User: The target is an AAA+ ATPase domain-containing protein.

Target sequence: MNVNKAIKEINNALTNTVVEIYGDSGSGKSYIADKVAQTKDFALLIDSLMQRTEGQYYIIQSNKLEDAEELIKDFDLIVIDDFFQLAGDPRDNIYKLQEWVYNNKRLSIILINQIRANFNERRPEKFVPYADYLLQRYADRRFHTEFKDGEYVITQVK

Starting nanobody, numbered sequentially along the chain: QVQLQESGGGLVQPGGSLRLSCAASGRLNDNFRASWFRQAPGKEREFVAVANLARGRTFYADSVQGRFTVSRDDAKNTVYLQMNSLKPEDTAVYYCAIARLDDDYLVDQYWGQGTQVTVSA

The two are predicted to dock like this:
């Protein structure tokens, strides 16, 4: 699907859910997440990369989810850019995100994630998102972004 | 297309008050998000406040909570930022932004040109 359709499909999936957007660098994942966040009354960015200094919404520069804990009740959407750079165990982080959406019925989460080489596969040419084994189970929806032939291509994979 | 014009900035003593206005040139629907940002010289733009006043929702940065209030006058097509108990660190150019929200997730966001606020003894 194209970018405009992806923005619509991702918005339709944000129903007290955790939604993953994953792709390689330059694949449009942050761009799409920013466009979706612009459609919300209140959105919060958790910038674990500590690279975002300006935005059209509230930004916390931290790699620790607990630094946002007191704020989450006020937001419709939290965007995490990105999941790989969060401190601590990915299972503990996903559990915290699930707790956030469970306790805050207005809230949904976009989790931006990187592709990594799969060194544990028998097919080493295969690339998977970081902590794919957890996100297959715990992400409610999953979108893969690619830049192919001068165009952004988005595929819903869950 | 909507055009925004900020006004109401100026020089004020610490502890003083100002009311900034953000007048829109086109009709705004009932479902819009109004935001205020500020930028001090040599600093990056920072968030101040956001509201969807038709839904009774507001959120303020910690640095301005309890001192600043967002409101609107639908008859004048204008959003306000009331700034009380002003401090020197509130000195900045203030920008309003308005986003019209619709059911198709088409967002039109507009920015004002900014108005200078200076808080100095």

Model: All structures and changes in binding here come from calculation, not measurement.

User: The first step changes binder Leu101 to Ile and Val107 to Ile. In CDR3, both touch target Thr39, and Val107 also meets Gln38. What happens?

Model: Predicted binding is reduced, so the starting design stays. The isoleucines keep the same partners. Elsewhere, binder Asp104 gains target Lys8, and binder Gln109 and Trp111 reach target Gln56, while binder Phe59 loses target Leu71. These shifts don't clearly explain the result.

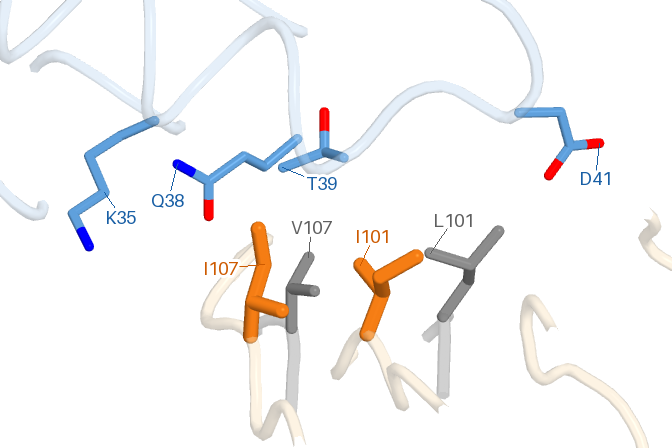
Leu101 to Ile and Val107 to Ile near target Gln38 and Thr39, with old side chains gray, new ones orange and target residues blue. Dashes in these pictures mark polar contacts in a single prediction; only those that persist from model to model count as bonds in the text.

User: What about binder Arg33 to Lys with Tyr105 to Ser? Arg33, in CDR1, hydrogen-bonds to the backbone of target Gln38 and Lys40 and touches Asp41. Tyr105, in CDR3, lies against target Lys8, Asn11 and Thr39 and hydrogen-bonds to Asn12.

Model: The pair is strongly disfavored by the calculation and is dropped. No reliable complex emerges. Lysine lacks arginine's forked hydrogen-bonding tip and serine lacks tyrosine's ring, so either could be responsible.

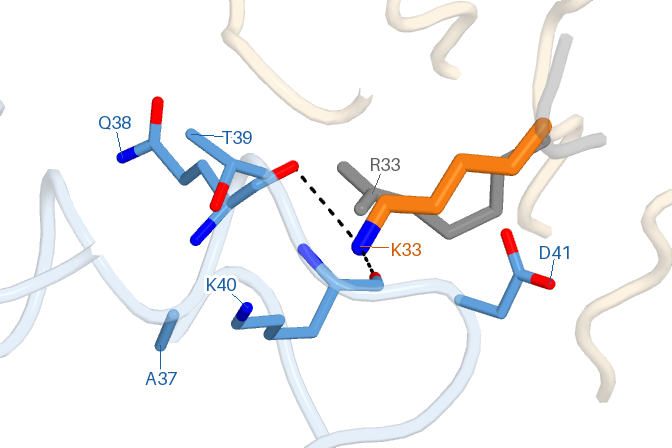
Arg33 to Lys beside target Gln38, Lys40 and Asp41.

User: Next come binder Arg55 to Asn and Asp108 to Ser. Arg55, in CDR2, forms a salt bridge with target Asp41; Asp108, in CDR3, has no lasting partner.

Model: Predicted affinity is higher, making this the running best. Neither new residue holds the target steadily. Binder Arg57 also gives up target Asp41, while binder Arg33 gains a salt bridge to it. Binder Asn52 now leans on target Phe42, and binder Phe47 on target Tyr57. Relieving a crowd of arginines around one aspartate may help, though the mutations' effects can't be separated.

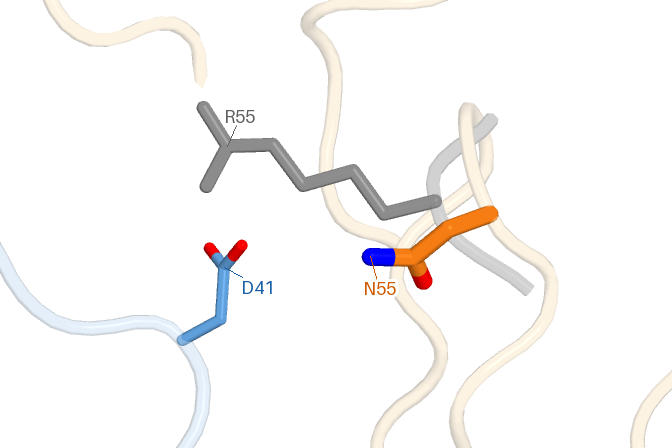
Arg55 to Asn beside target Asp41.

User: On that design, what do binder Leu101 to Ile and Val107 to Ile do? Both old residues now touch only target Thr39.

Model: This time predicted binding is improved, and both join the running best. Ile101 stays on Thr39, Ile107 spans target Gln38 and Thr39, and binder Glu44 gains a hydrogen bond to target Thr53. The extra carbon at 107 may restore contact that valine had lost, suggesting that the pair's value depends on its background.

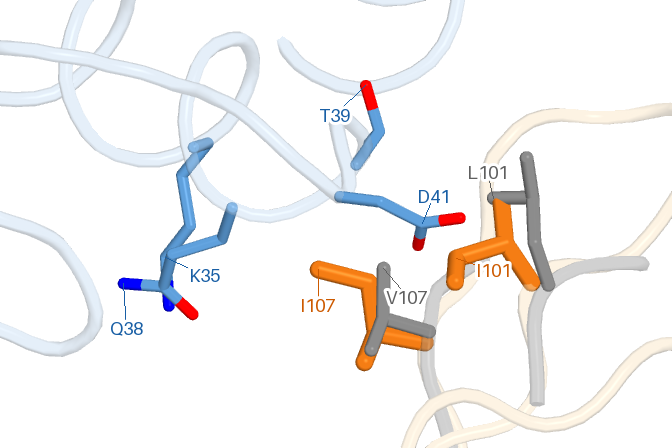
Leu101 to Ile and Val107 to Ile near target Gln38 and Thr39.

User: Now binder Tyr105 to Arg and Ile107 to Phe. Tyr105 covers target Lys8, Asn11 and Thr39, while Ile107 rests on Gln38 and Thr39.

Model: Predicted binding is much weaker, and the running best stands. The variant's placement is uncertain. Arginine would bring positive charge near target Lys8, and phenylalanine may be too bulky against the helix carrying Thr39.

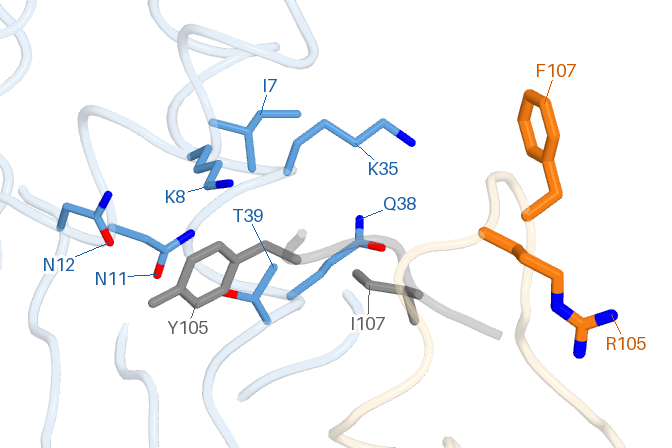
Tyr105 to Arg and Ile107 to Phe, laid onto the earlier pose, near target Lys8, Asn11, Gln38 and Thr39.

User: And binder Val50 to Ile with Leu106 to Phe? Val50, in CDR2, contacts target Phe42; Leu106, in CDR3, only grazes target Asn4.

Model: This variant underperforms in silico and is set aside. Ile50 touches target Asp41 as well as Phe42, and Phe106 settles against Asn4. The added contact doesn't explain the loss, though greasy bulk beside polar groups may be a poor match.

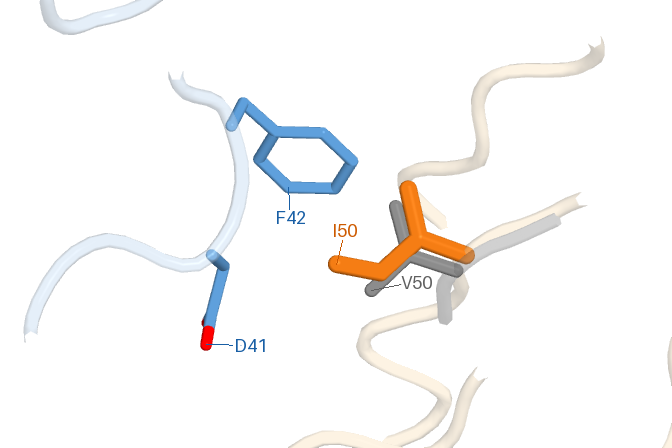
Val50 to Ile beside target Asp41 and Phe42.

User: Take binder Arg57 to Asp and Tyr105 to Trp. Arg57, in CDR2, touches target Phe42, hydrogen-bonds to the Asp74 backbone and forms a salt bridge with Asp76, despite target Arg106 nearby. Tyr105 meets target Lys8, Asn11 and Thr39.

Model: Predicted affinity is far lower, so neither is kept. The calculation finds no dependable arrangement. Aspartate would face an acidic loop, probably turning attraction into repulsion, and tryptophan may not fit tyrosine's place.

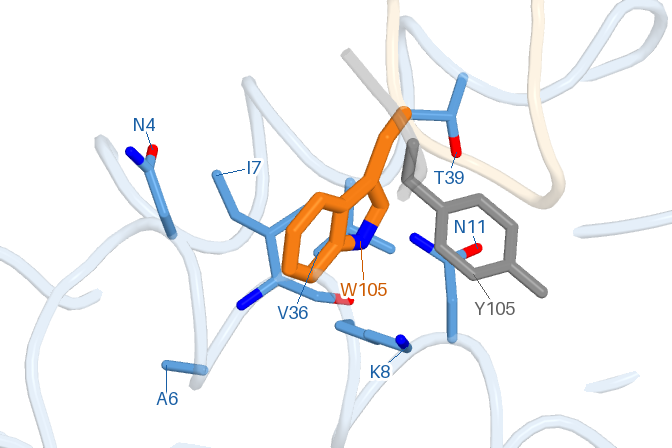
Tyr105 to Trp, laid onto the earlier pose, near target Lys8, Asn11 and Thr39.

User: With the same starting contacts, how do binder Arg57 to Asn and Tyr105 to Gln fare?

Model: Predicted binding is sharply reduced, and both are discarded. Again the complex is unresolved. These neutral amides bring no repulsion, so losing the salt bridge, the ring or both may be enough.

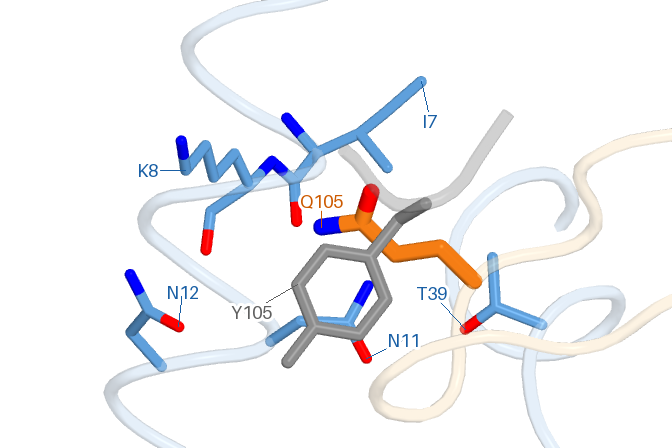
Tyr105 to Gln, laid onto the earlier pose, near target Lys8, Asn11 and Thr39.

User: The next step is binder Phe59 to Val and Gln109 to Arg. Phe59, in CDR2, nestles among target Phe42, Tyr58, Asp74 and Phe75. Gln109, in CDR3, hydrogen-bonds to target Gln56.

Model: The calculation heavily disfavors this, leaving the running best in place. No trustworthy binding geometry appears. Valine is probably too small to fill the aromatic cluster, although arginine could also disrupt the Gln56 bond.

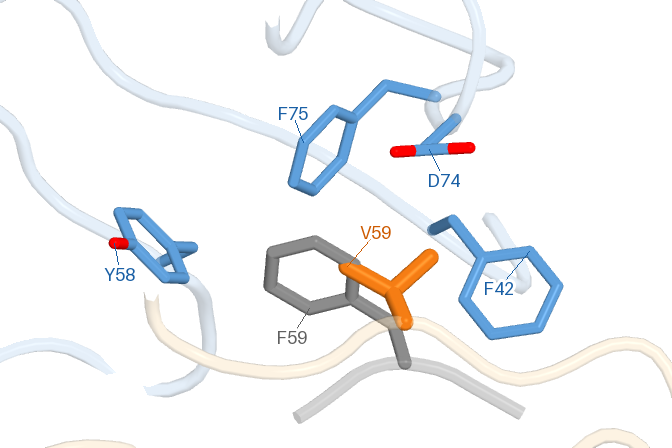
Phe59 to Val among target Phe42, Tyr58, Asp74 and Phe75.

User: How about binder Asn52 to Arg with Ile101 to Leu? Asn52, in CDR2, hydrogen-bonds to target Asp41 and touches Phe42; Ile101 sits on target Thr39.

Model: It underperforms badly in silico and isn't carried forward. Its contacts can't be assigned. Earlier designs accommodate Leu101, so Arg52 is the likelier cause: despite a charge that complements Asp41, it may be too long here.

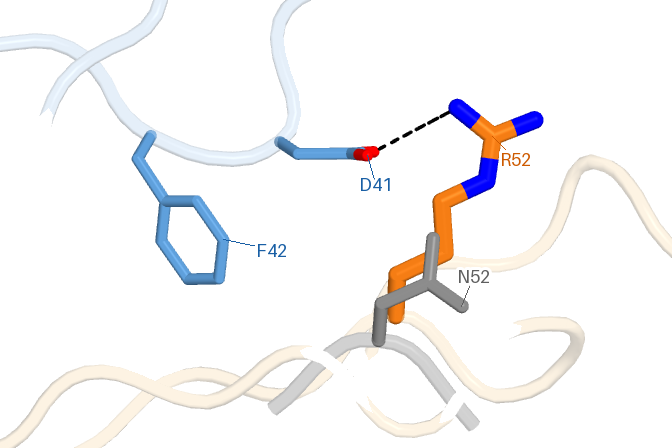
Asn52 to Arg beside target Asp41 and Phe42.

User: Then binder Arg33 to Lys and Ile107 to Thr? Arg33 holds the backbone of target Gln38 and Lys40 and the charge of Asp41. Ile107 contacts target Gln38 and Thr39.

Model: Predicted binding is far weaker, so both are dropped. The nanobody finds no settled position. Both Lys33 variants fare poorly, hinting that charge alone cannot replace arginine's hydrogen bonds, but threonine also removes nonpolar surface.

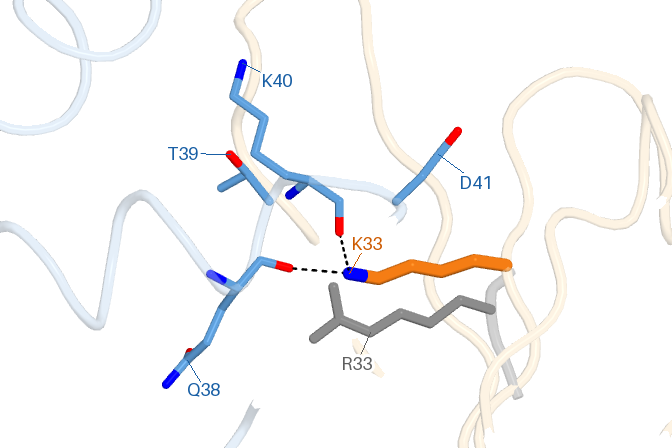
Arg33 to Lys near target Gln38, Lys40 and Asp41.

User: What of binder Asp103 to Gly and Tyr105 to Leu? Asp103, in CDR3, makes no persistent contact, while Tyr105 lies along target Lys8, Asn11 and Thr39.

Model: Predicted affinity is much lower, and the running best holds. The docking is again uncertain. Glycine may loosen the loop, and leucine lacks tyrosine's flat ring and hydroxyl. Every Tyr105 replacement so far fares badly, though always alongside another mutation.

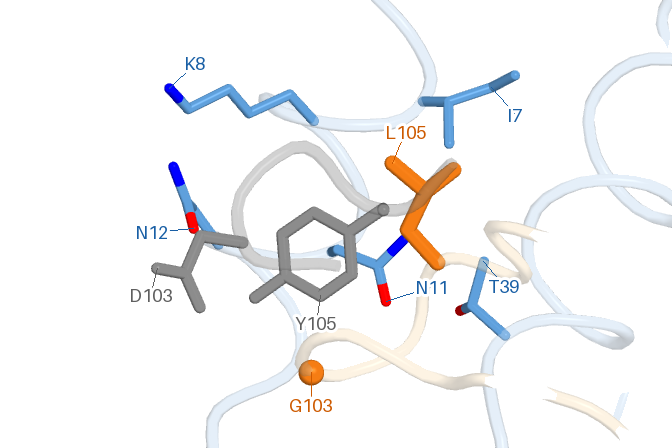
Tyr105 to Leu and Asp103 to Gly, laid onto the earlier pose, near target Lys8, Asn11 and Thr39.

User: Now binder Asn55 to Ser and Leu106 to Ser. Asn55 has no steady partner, and Leu106 just brushes target Asn4.

Model: The pair outperforms in silico and becomes the running best. Neither serine engages the target consistently. Binder Glu44 stops pressing against target Thr53, and binder Asp104 loses its salt bridge to target Lys8. The contacts don't explain the gain; small polar residues may simply suit these peripheral positions.

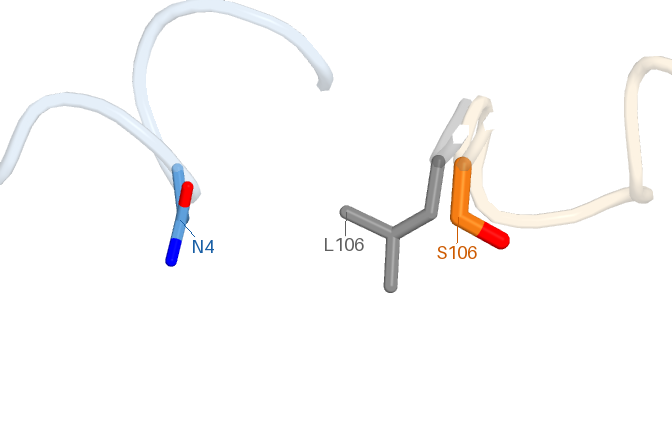
Leu106 to Ser near target Asn4.

User: What follows from binder Thr58 to Val and Asp104 to Tyr? Thr58, in CDR2, skims target Phe42, and Asp104 now has no stable contact.

Model: Predicted binding is weaker, so neither is adopted. Val58 still only skims Phe42, and Tyr104 scarcely reaches target Lys8. Giving up polar groups, including a negative charge near that lysine, for so little contact may be the cost.

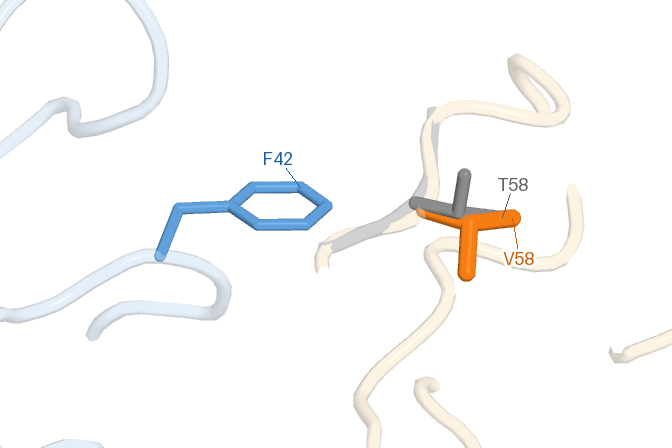
Thr58 to Val near target Phe42.

User: And binder Arg57 to Tyr with Thr58 to Trp? Arg57 touches target Phe42 and Arg106 and bonds to Asp76 and the Asp74 backbone. Thr58 lightly meets Phe42.

Model: These are strongly disfavored by the calculation and left behind. No convincing complex forms. Like aspartate and asparagine, tyrosine cannot supply the Asp76 salt bridge, and tryptophan may add crowding.

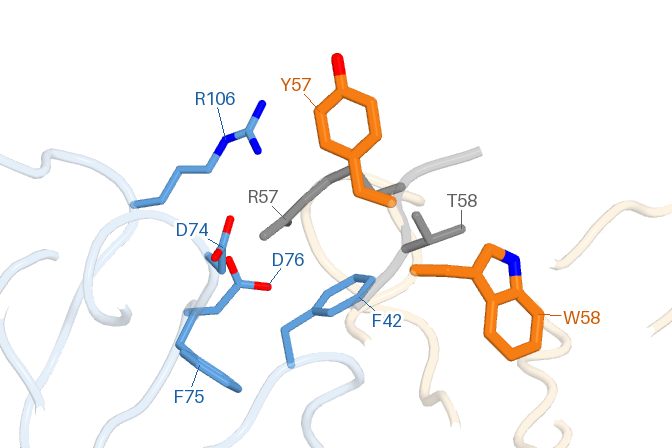
Arg57 to Tyr and Thr58 to Trp, laid onto the earlier pose, near target Phe42, Asp74, Asp76 and Arg106.

User: What about binder Asn52 to Leu and Ile101 to Thr? Asn52 bonds to target Asp41 and touches Phe42; Ile101 rests against target Thr39.

Model: Predicted binding is greatly reduced, so the running best remains. The interface can't be modelled reliably. Leucine cannot hydrogen-bond to Asp41, and threonine offers Thr39 less nonpolar surface; either may matter.

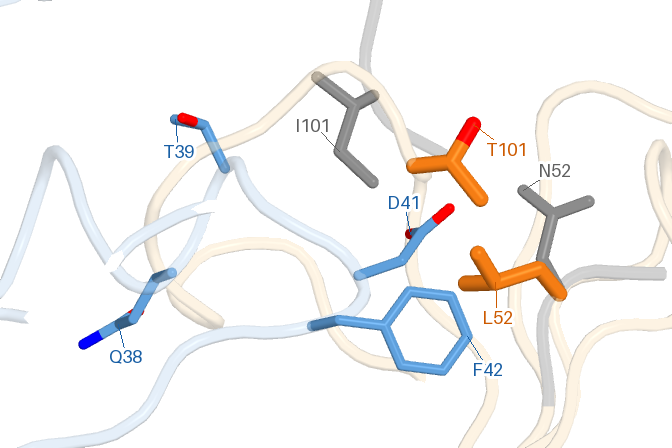
Asn52 to Leu and Ile101 to Thr, laid onto the earlier pose, near target Thr39, Asp41 and Phe42.

User: Which design is best overall?

Model: The one carrying Arg55 to Ser, Leu101 to Ile, Leu106 to Ser, Val107 to Ile and Asp108 to Ser. Its interface is confidently modelled, and its predicted binding is much stronger than the starting design's.

Final sequence: QVQLQESGGGLVQPGGSLRLSCAASGRLNDNFRASWFRQAPGKEREFVAVANLASGRTFYADSVQGRFTVSRDDAKNTVYLQMNSLKPEDTAVYYCAIARIDDDYSISQYWGQGTQVTVSA

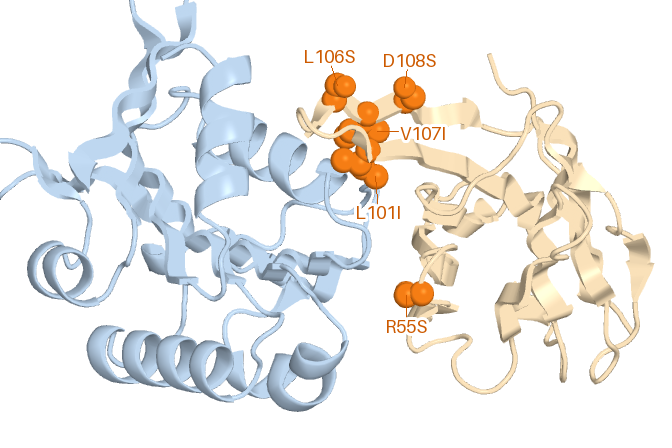
The final complex, with the target pale blue, the binder pale orange and side chains that differ from the start as orange spheres.

User: What does this target want from a binder?

Model: The predictions favor arginine at binder 33 for target Asp41 and the neighboring backbone, a compact hydrogen-bonding asparagine at 52 for Asp41, and arginine at 57 for target Asp76. Binder Phe59 fills the cluster of target Phe42, Tyr58 and Phe75, flanked by binder Val50 and framework Phe47. Binder Tyr105 covers target Lys8, Asn11 and Thr39, while isoleucines at 101 and 107 suit the Thr39 patch, at least once Arg55 and Asp108 are replaced. Binder Gln109 supplies a hydrogen bond to target Gln56.

At the edges, the calculation favors small polar residues at binder 55, 106 and 108. It argues against further arginines around target Asp41, hydrophobic bulk at the rim, and replacing the central arginines or aromatic rings. Since every step pairs mutations, each single-position preference remains an inference.